The patch of target covered by this nanobody is made of a few β-strands, a neighbouring helix and the loops around them. It belongs to a GST N-terminal domain-containing protein from Vibrio rumoiensis. Every structure and every change in binding described here comes from computation, and none has been measured.

Target sequence: MQQCLYRAHWFKEHQNLNNSHSKEIPMANAKTEGLALYHFETCPYCQKVRRTMSELGLDIELRETRQNPAFREEQLAGGGKGQVPCLRIEKNGTVTWMYESDAIIDYLKAL

Starting nanobody: DVQLVESGGGLVQPGGSLRLSCAASESISSKDVMAWYRQGPGEQRELVAVILGESNTVYADSVKGRFTISRDNAKNMVYLLMSNLRPEDTAVYYCNRLGRGPWGQGTQVTVSS

Predicted complex (target, then binder):
Amino acid sequence: MQQCLYRAHWFKEHQNLNNSHSKEIPMANAKTEGLALYHFETCPYCQKVRRTMSELGLDIELRETRQNPAFREEQLAGGGKGQVPCLRIEKNGTVTWMYESDAIIDYLKAL
Amino acid sequence: DVQLVESGGGLVQPGGSLRLSCAASESISSKDVMAWYRQGPGEQRELVAVILGESNTVYADSVKGRFTISRDNAKNMVYLLMSNLRPEDTAVYYCNRLGRGPWGQGTQVTVSS
Repeated sequence: MQQCLYRAHWFKEHQNLNNSHSKEIPMANAKTEGLALYHFETCPYCQKVRRTMSELGLDIELRETRQNPAFREEQLAGGGKGQVPCLRIEKNGTVTWMYESDAIIDYLKAL
Repeated sequence: DVQLVESGGGLVQPGGSLRLSCAASESISSKDVMAWYRQGPGEQRELVAVILGESNTVYADSVKGRFTISRDNAKNMVYLLMSNLRPEDTAVYYCNRLGRGPWGQGTQVTVSS
């Protein structure tokens, strides 16, 4: 129950808060190499994960699935579910799709 | 529903070693993320080790270099080899499919002189 289901919405899907900036993730953080978070901005469980990233100083690529449906399709094809948040972990040539916000938070804290 | 049963805990002196075992009631997929958590007295449950796929591992800083997680999917087993144990490692240890399923009863590890 710690996931947001994909939704059509509130008719404000193109209204972005200017606080949500797409910026390139620095390659200097080896702990976050190969990580990408599949999320959408208004999902409360995604917000919880993003707050943890900020608190830990982790720069992880964000893949917004509502504004870019190709990311949702990638997540479905690879992970088998459309729920967010989902952390894609690429490590030593192997890709893992991790669901559940509390599980993701536990993982990030252990990095 | 996969049931996970932890075993191998016990009383050990500081500096000692234990190997914990986790038996799954059904086949564990190589795509399942397997993990060990622990919960000390009065503490929240915390993640200590993760195995991604066959051999990619991640450890909490407090156990790095002392604990080793491994898995044997043919036997439906996950292991935690714990060495150089310290009193602060005293906890109930739980095996879990990260992000899935209910918790088992765990296995008690007590490190005391």

Residues are numbered sequentially along each chain, not by an antibody scheme. At the start, the binder's framework residues Tyr37 and Leu47 meet the target's helix at Asp106, with Leu47 also reaching Ala110. In CDR2, Val50, Leu52 and Val58 gather around the target's Tyr107, while Asn56 hydrogen-bonds to its Lys91 and Asn92. Leu98 of CDR3 rests on the target's Met98 and Ala103. Each variant is built on the working design, the best so far, and compared with it.

The first variant, Leu52Tyr/Asn56Glu, has much lower predicted affinity. The binder's Leu52 had packed against the target's Ile89 and Tyr107, and Asn56 had bonded to the Lys91 backbone and Asn92. The model now cannot place the binder reliably. Tyrosine may be too bulky, and glutamate cannot donate hydrogen bonds as asparagine does, but the two effects cannot be separated.

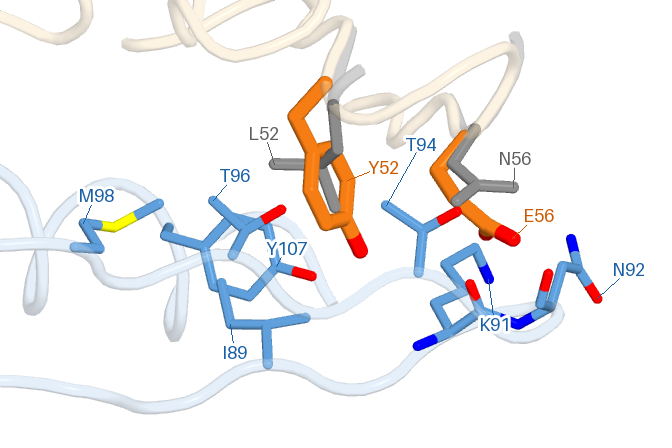
Leu52Tyr/Asn56Glu laid onto the earlier pose near the target's Ile89, Lys91, Asn92 and Tyr107, with old side chains gray, new ones orange and target residues blue. In every panel, a dashed line is a polar contact in that particular model; a bond that most other predictions lack is treated as absent in the text.

Leu52Tyr/Val58Ile is predicted to be strongly deleterious. Both original side chains touched the target's Tyr107, and enlarging them leaves no trustworthy pose. Tyrosine at binder position 52 is common to this variant and the previous one, which makes it a suspect, though it is never tested alone.

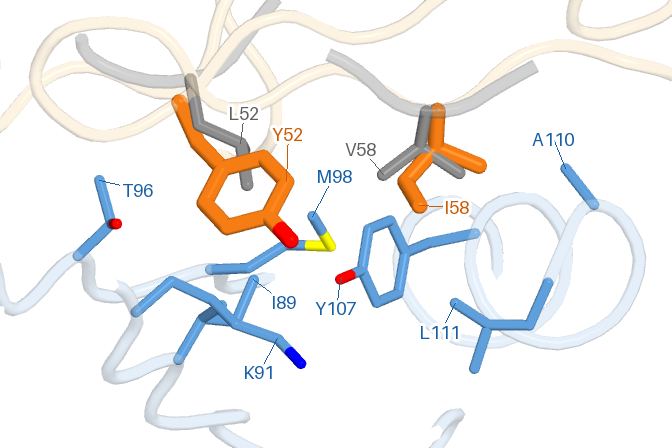
Leu52Tyr/Val58Ile beside the target's Ile89, Tyr107 and Ala110.

With Val58Phe, the predicted effect is negative. The ring keeps valine's contact with the target's Tyr107 and extends to Ala110 and Leu111, while the binder's Leu52 picks up the target's Thr96. Added hydrophobic contact usually helps, so the contacts do not explain this result.

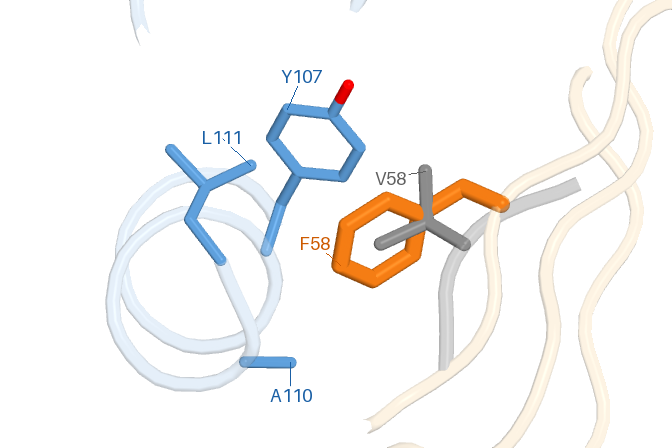
Val58Phe with the target's Tyr107, Ala110 and Leu111.

Val50Ala/Gly99Val is far less likely to bind, by the model. The binder's Val50 had leaned on the target's Tyr107, and Gly99 in CDR3 had only grazed its Tyr99, Glu100 and Ala103. No dependable pose emerges. Alanine could leave a gap, or branched valine could strain the loop.

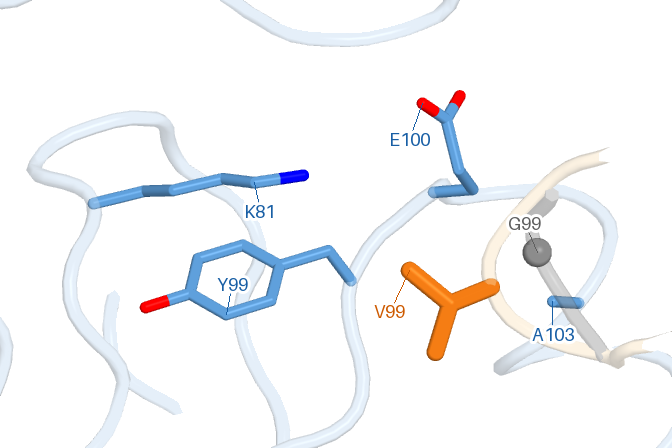
Gly99Val laid onto the earlier pose near the target's Tyr99, Glu100 and Ala103.

Asn56Asp/Val58Tyr is greatly inferior by the score, and its placement is uncertain. Aspartate has the shape of asparagine but lacks the amide NH₂, which may undo the hydrogen bonding at the target's Lys91 and Asn92. Tyrosine also brings a large ring and a hydroxyl to where valine met the target's Tyr107. Either could be responsible.

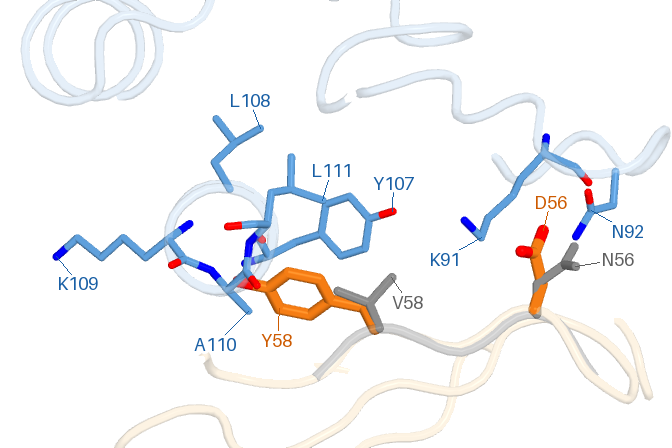
Asn56Asp/Val58Tyr laid onto the earlier pose by the target's Lys91, Asn92, Tyr107 and Leu111.

Leu98Gly lowers predicted affinity sharply. Glycine removes the side chain that covered the target's Met98 and Ala103, and the model no longer settles on a pose. Since this is a single mutation, it suggests that CDR3 needs hydrophobic bulk here, although a floppier backbone may contribute.

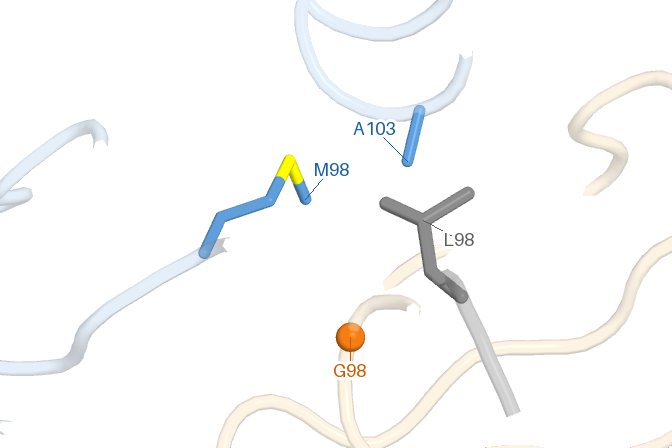
Leu98Gly opposite the target's Met98 and Ala103.

For Leu52Ile, the predicted effect is strongly negative. Leucine had fitted against the target's Ile89 and Tyr107, yet its isomer yields no reliable complex. Isoleucine is similar in size and greasiness but branches closer to the backbone, so this site appears to be particular about shape.

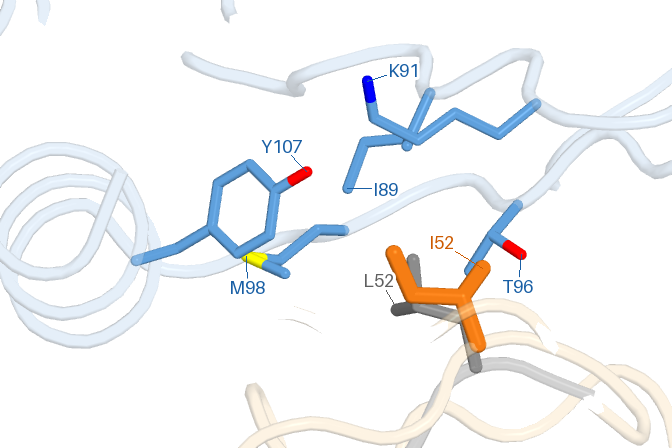
Leu52Ile near the target's Ile89, Thr96 and Tyr107.

Val33Leu/Leu98Met has higher predicted affinity and becomes the working design. In CDR1, valine had hardly reached the target's Thr96 and Met98, whereas the longer leucine packs on both. The binder's new Met98 keeps leucine's contacts with the target's Met98 and Ala103, perhaps fitting more easily because it is unbranched. A salt bridge also appears between the binder's Asp61 and the target's Lys31. This variant alone cannot divide the credit.

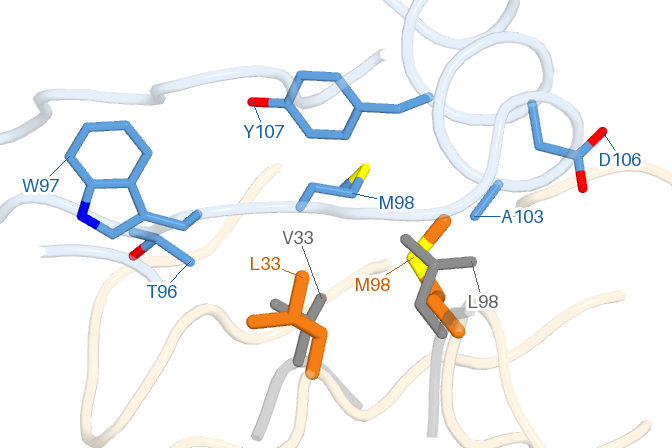
Val33Leu/Leu98Met against the target's Thr96, Met98 and Ala103.

Leu33Phe is predicted to be highly deleterious. Phenylalanine touches the same target residues, Thr96 and Met98, so the contacts give no clear reason. One possibility is that the space suits a leucine but is awkward for a rigid ring.

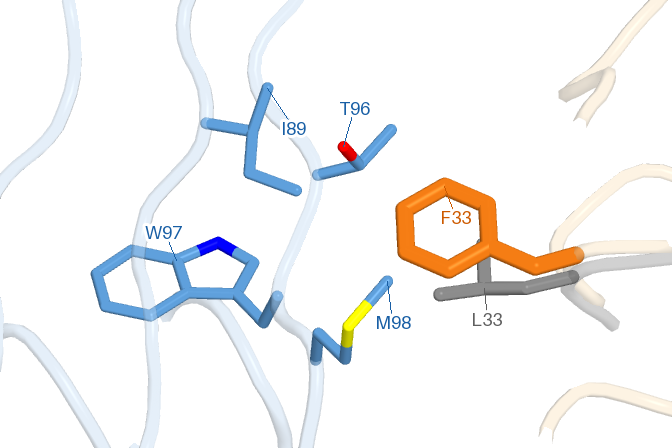
Leu33Phe next to the target's Thr96 and Met98.

Gly99Ala is predicted to be neutral and is not kept. A glancing contact with the target's Glu100 and Ala103 gives way to an equally faint one with Asp106. The loop seems to tolerate a methyl group without getting anything from it.

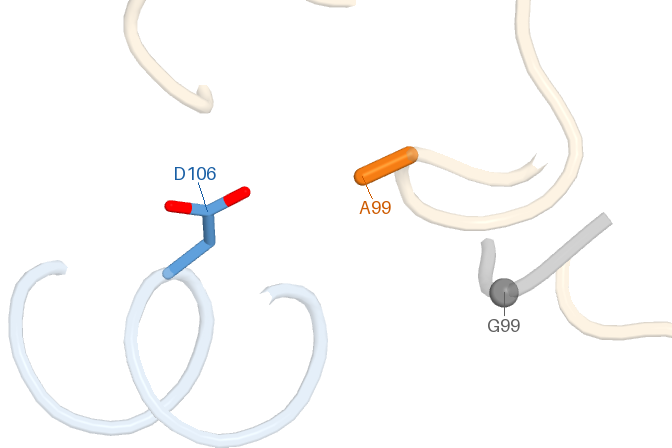
Gly99Ala near the target's Asp106, with the old binder laid onto the new pose.

Met98Leu/Gly99Ala is inferior by the score. Leucine still packs on the target's Met98 and Ala103, and alanine only brushes Ala103 and Asp106, but the binder's Val50 loses touch with the target's Tyr107. Because Gly99Ala alone made no real difference, the loss probably comes from giving up methionine, which suggests that Leu98Met contributed to the earlier gain.

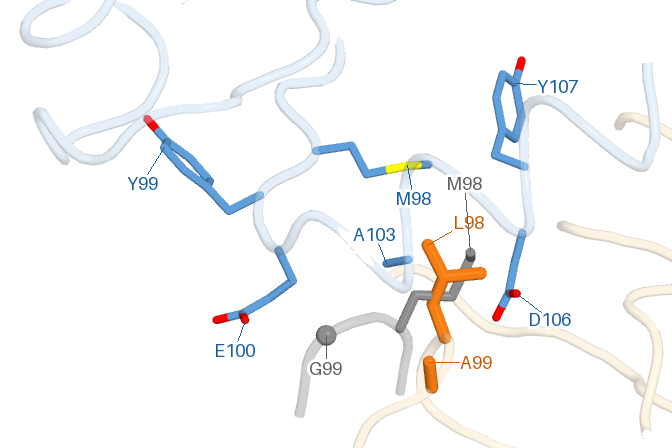
Met98Leu/Gly99Ala with the target's Met98, Ala103 and Asp106.

Predicted affinity is much lower for Met98Tyr/Gly99Asn. A flexible chain resting on the target's Met98 and Ala103 becomes a stiff ring, and the neighbouring glycine, barely in contact before, becomes a polar amide. The pose is too uncertain to read. Crowding by tyrosine is plausible, but asparagine cannot be cleared.

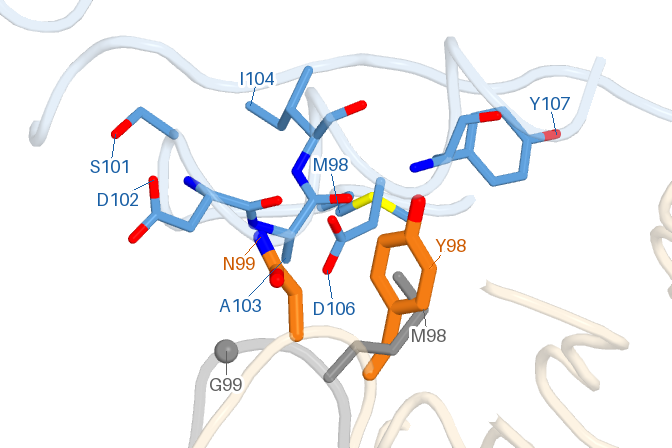
Met98Tyr/Gly99Asn laid onto the earlier pose near the target's Met98, Asp102, Ala103 and Asp106.

Val50Ile/Val58Leu is less likely to bind, by the model. Both residues stay on the target's Tyr107, and position 58 trades the target's Lys91 for Ala110. Elsewhere, the binder's Leu47 leaves Ala110, its Asn56 stops packing on Lys91, and its Asp61 loses the salt bridge. The larger pair may nudge the binder away from those neighbouring contacts.

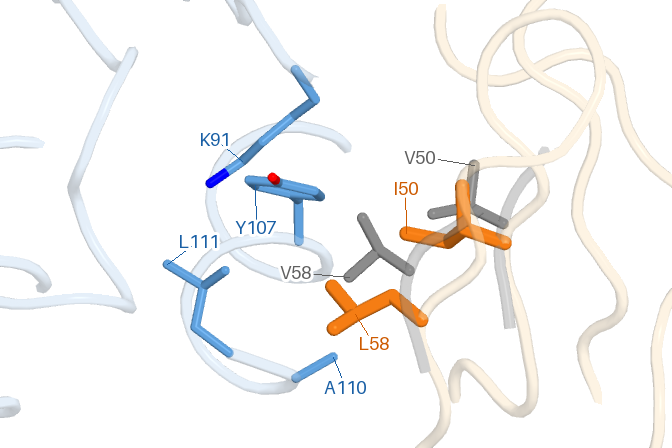
Val50Ile/Val58Leu by the target's Lys91, Tyr107 and Ala110.

Thr57Trp/Gly99Arg is predicted to be beneficial, and both mutations enter the working design. Where glycine offered almost nothing, arginine packs on the target's Asp102 and Ala103 and forms a salt bridge with Asp106. A long, positive side chain is a natural match for this acidic stretch of helix. Tryptophan, like threonine before it, only skims the target's Lys91, while the binder's Leu47 and Leu52 gain contact with the target's Tyr107. Arginine looks the likelier contributor, but neither mutation is tested alone.

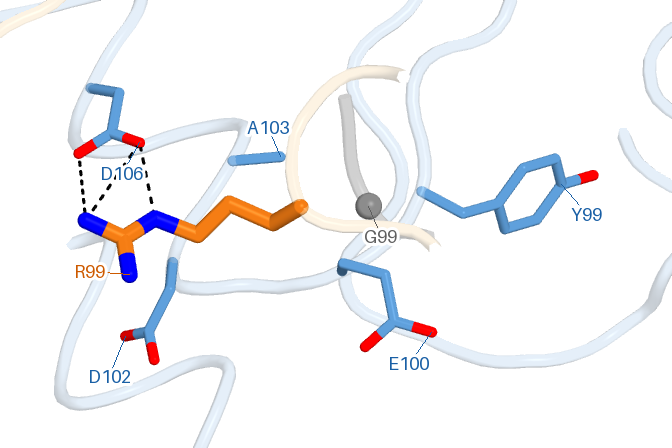
Gly99Arg among the target's Asp102, Ala103 and Asp106.

The predicted effect of Leu52Ile/Arg99Ile is heavily negative, and the model finds no convincing placement. Isoleucine at binder position 99 cannot pair with the target's Asp106, and isoleucine at 52 again disturbs the residue facing the target's Ile89 and Tyr107. Leu52Ile was very costly by itself earlier, so this says little about the value of arginine.

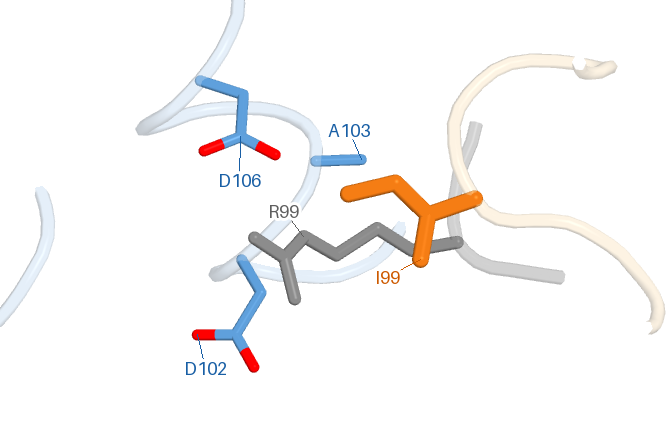
Arg99Ile near the target's Asp102, Ala103 and Asp106.

Val58Phe, tried on the current working design, is superior by the score and is carried forward. Valine had touched the target's Lys91 and Tyr107, and the ring again spans Tyr107, Ala110 and Leu111. This time backbone hydrogen bonds also form, from the binder's Leu52 to the target's Thr96 and from its Trp57 to Lys91. They come at the price of the Asp61 salt bridge and the contacts of Val50 and Leu52 with Tyr107.

The same mutation was unfavorable in the starting design. The intervening mutations may let CDR2 settle against the target's strands in a way that accommodates the ring. A substitution rejected in one background can be worth revisiting in another.

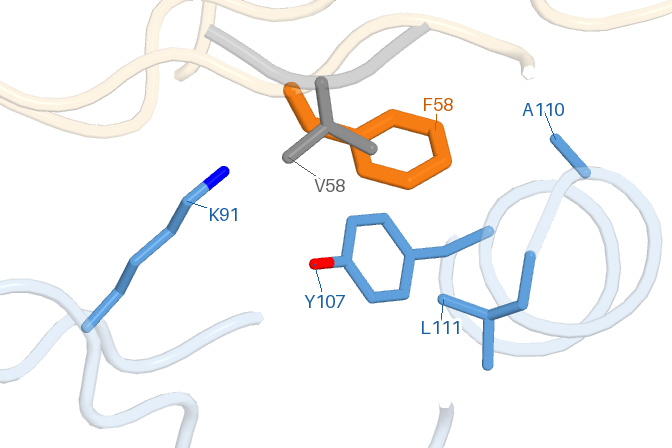
Val58Phe with the target's Lys91, Tyr107, Ala110 and Leu111.

Asn56Gly/Phe58Tyr is much less likely to bind, by the model, and no pose can be trusted. Glycine removes a side chain that by now sat within a hydrogen-bond network with the target's Lys91, Asn92 and Thr94. Tyrosine adds a hydroxyl to the ring lying on the target's Tyr107, Ala110 and Leu111. Losing polar contacts and burying a polar group are both plausible costs.

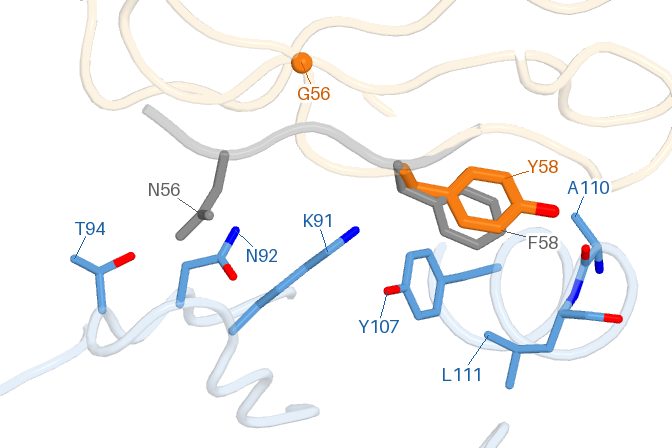
Asn56Gly/Phe58Tyr laid onto the earlier pose near the target's Lys91, Asn92, Thr94 and Tyr107.

Leu52Val/Phe58Leu brings a large drop in predicted affinity. Valine still touches the target's Thr96 but loses Ile89 and the backbone hydrogen bond, and the binder's Asn56 lets go of the target's Thr94. Leucine at 58 retains all of phenylalanine's partners. The visible damage thus centres on position 52, consistent with its dislike of early branching.

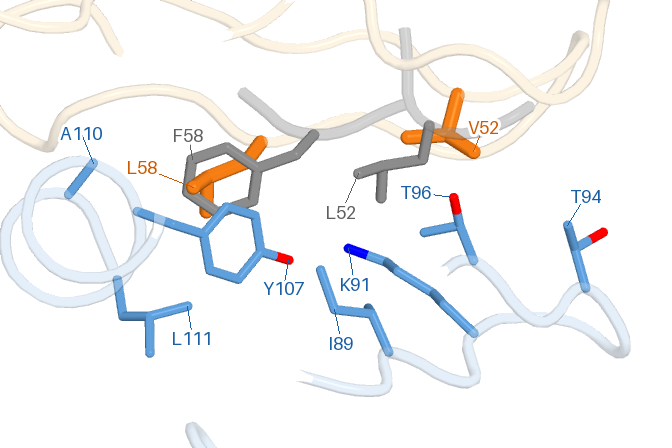
Leu52Val/Phe58Leu by the target's Ile89, Thr96, Tyr107 and Leu111.

Phe58Leu/Arg99Asp is predicted to be deleterious. Leucine again covers the target's Tyr107, Ala110 and Leu111, but aspartate replaces the salt bridge with a negative charge close to the target's Asp102 and Asp106. The binder's Val50 and Leu52 regain Tyr107, while Leu47 loses it and Leu52 stops packing on Thr96. Repulsion is a likely cost, though the smaller residue at 58 may share the blame. The milder loss here also points to Leu52Val as the main problem in the previous variant.

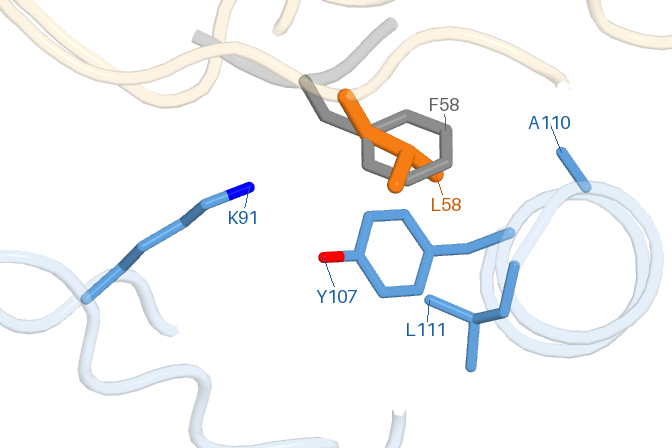
Phe58Leu against the target's Tyr107, Ala110 and Leu111.

The best design overall carries Val33Leu/Thr57Trp/Val58Phe/Leu98Met/Gly99Arg. Its predicted affinity is much higher than that of the starting nanobody, and its interface is modelled with confidence.

Final nanobody: DVQLVESGGGLVQPGGSLRLSCAASESISSKDLMAWYRQGPGEQRELVAVILGESNWFYADSVKGRFTISRDNAKNMVYLLMSNLRPEDTAVYYCNRMRRGPWGQGTQVTVSS

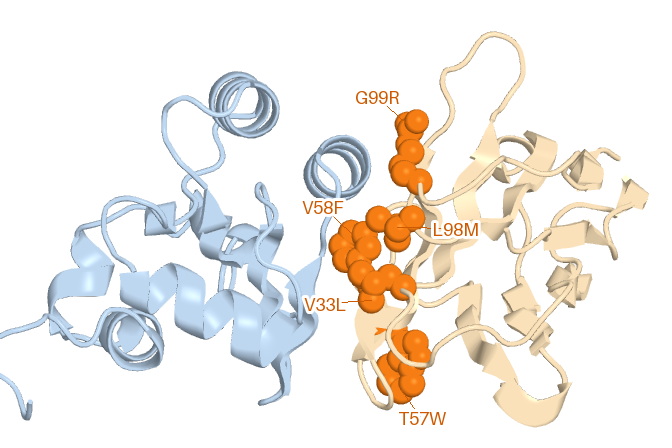
The whole final complex, with the target pale blue, the binder pale orange and the side chains that differ from the start as orange spheres.

Against this target, the predictions favor closely fitted hydrophobic side chains bordered by specific polar contacts. On the strands, that means leucine at binder position 33 for the target's Thr96 and Met98, and leucine at 52 for its Ile89 and Thr96. Methionine at binder position 98 bridges the target's Met98 and Ala103. Phenylalanine at 58 covers the target's Tyr107, Ala110 and Leu111, but is favored only with the other mutations in place.

At the polar edges, the predictions favor keeping the binder's Asn56 for the target's Lys91, Asn92 and Thr94, and pairing Arg99 with the target's Asp106. Trp57 arrived with that arginine and bonds through its backbone, so the value of its ring is unproven. The framework's Tyr37 and Leu47 hold the helix in both the starting and final designs and were never varied.

The clearest things to avoid, by the model, are isoleucine at binder position 52, phenylalanine at 33 and glycine at 98. With less certainty, because they came in pairs, the predictions also disfavor other replacements of Leu52 or Asn56, changes to Val50, tyrosine at 58 or 98, and a negative charge facing the target's Asp102 and Asp106.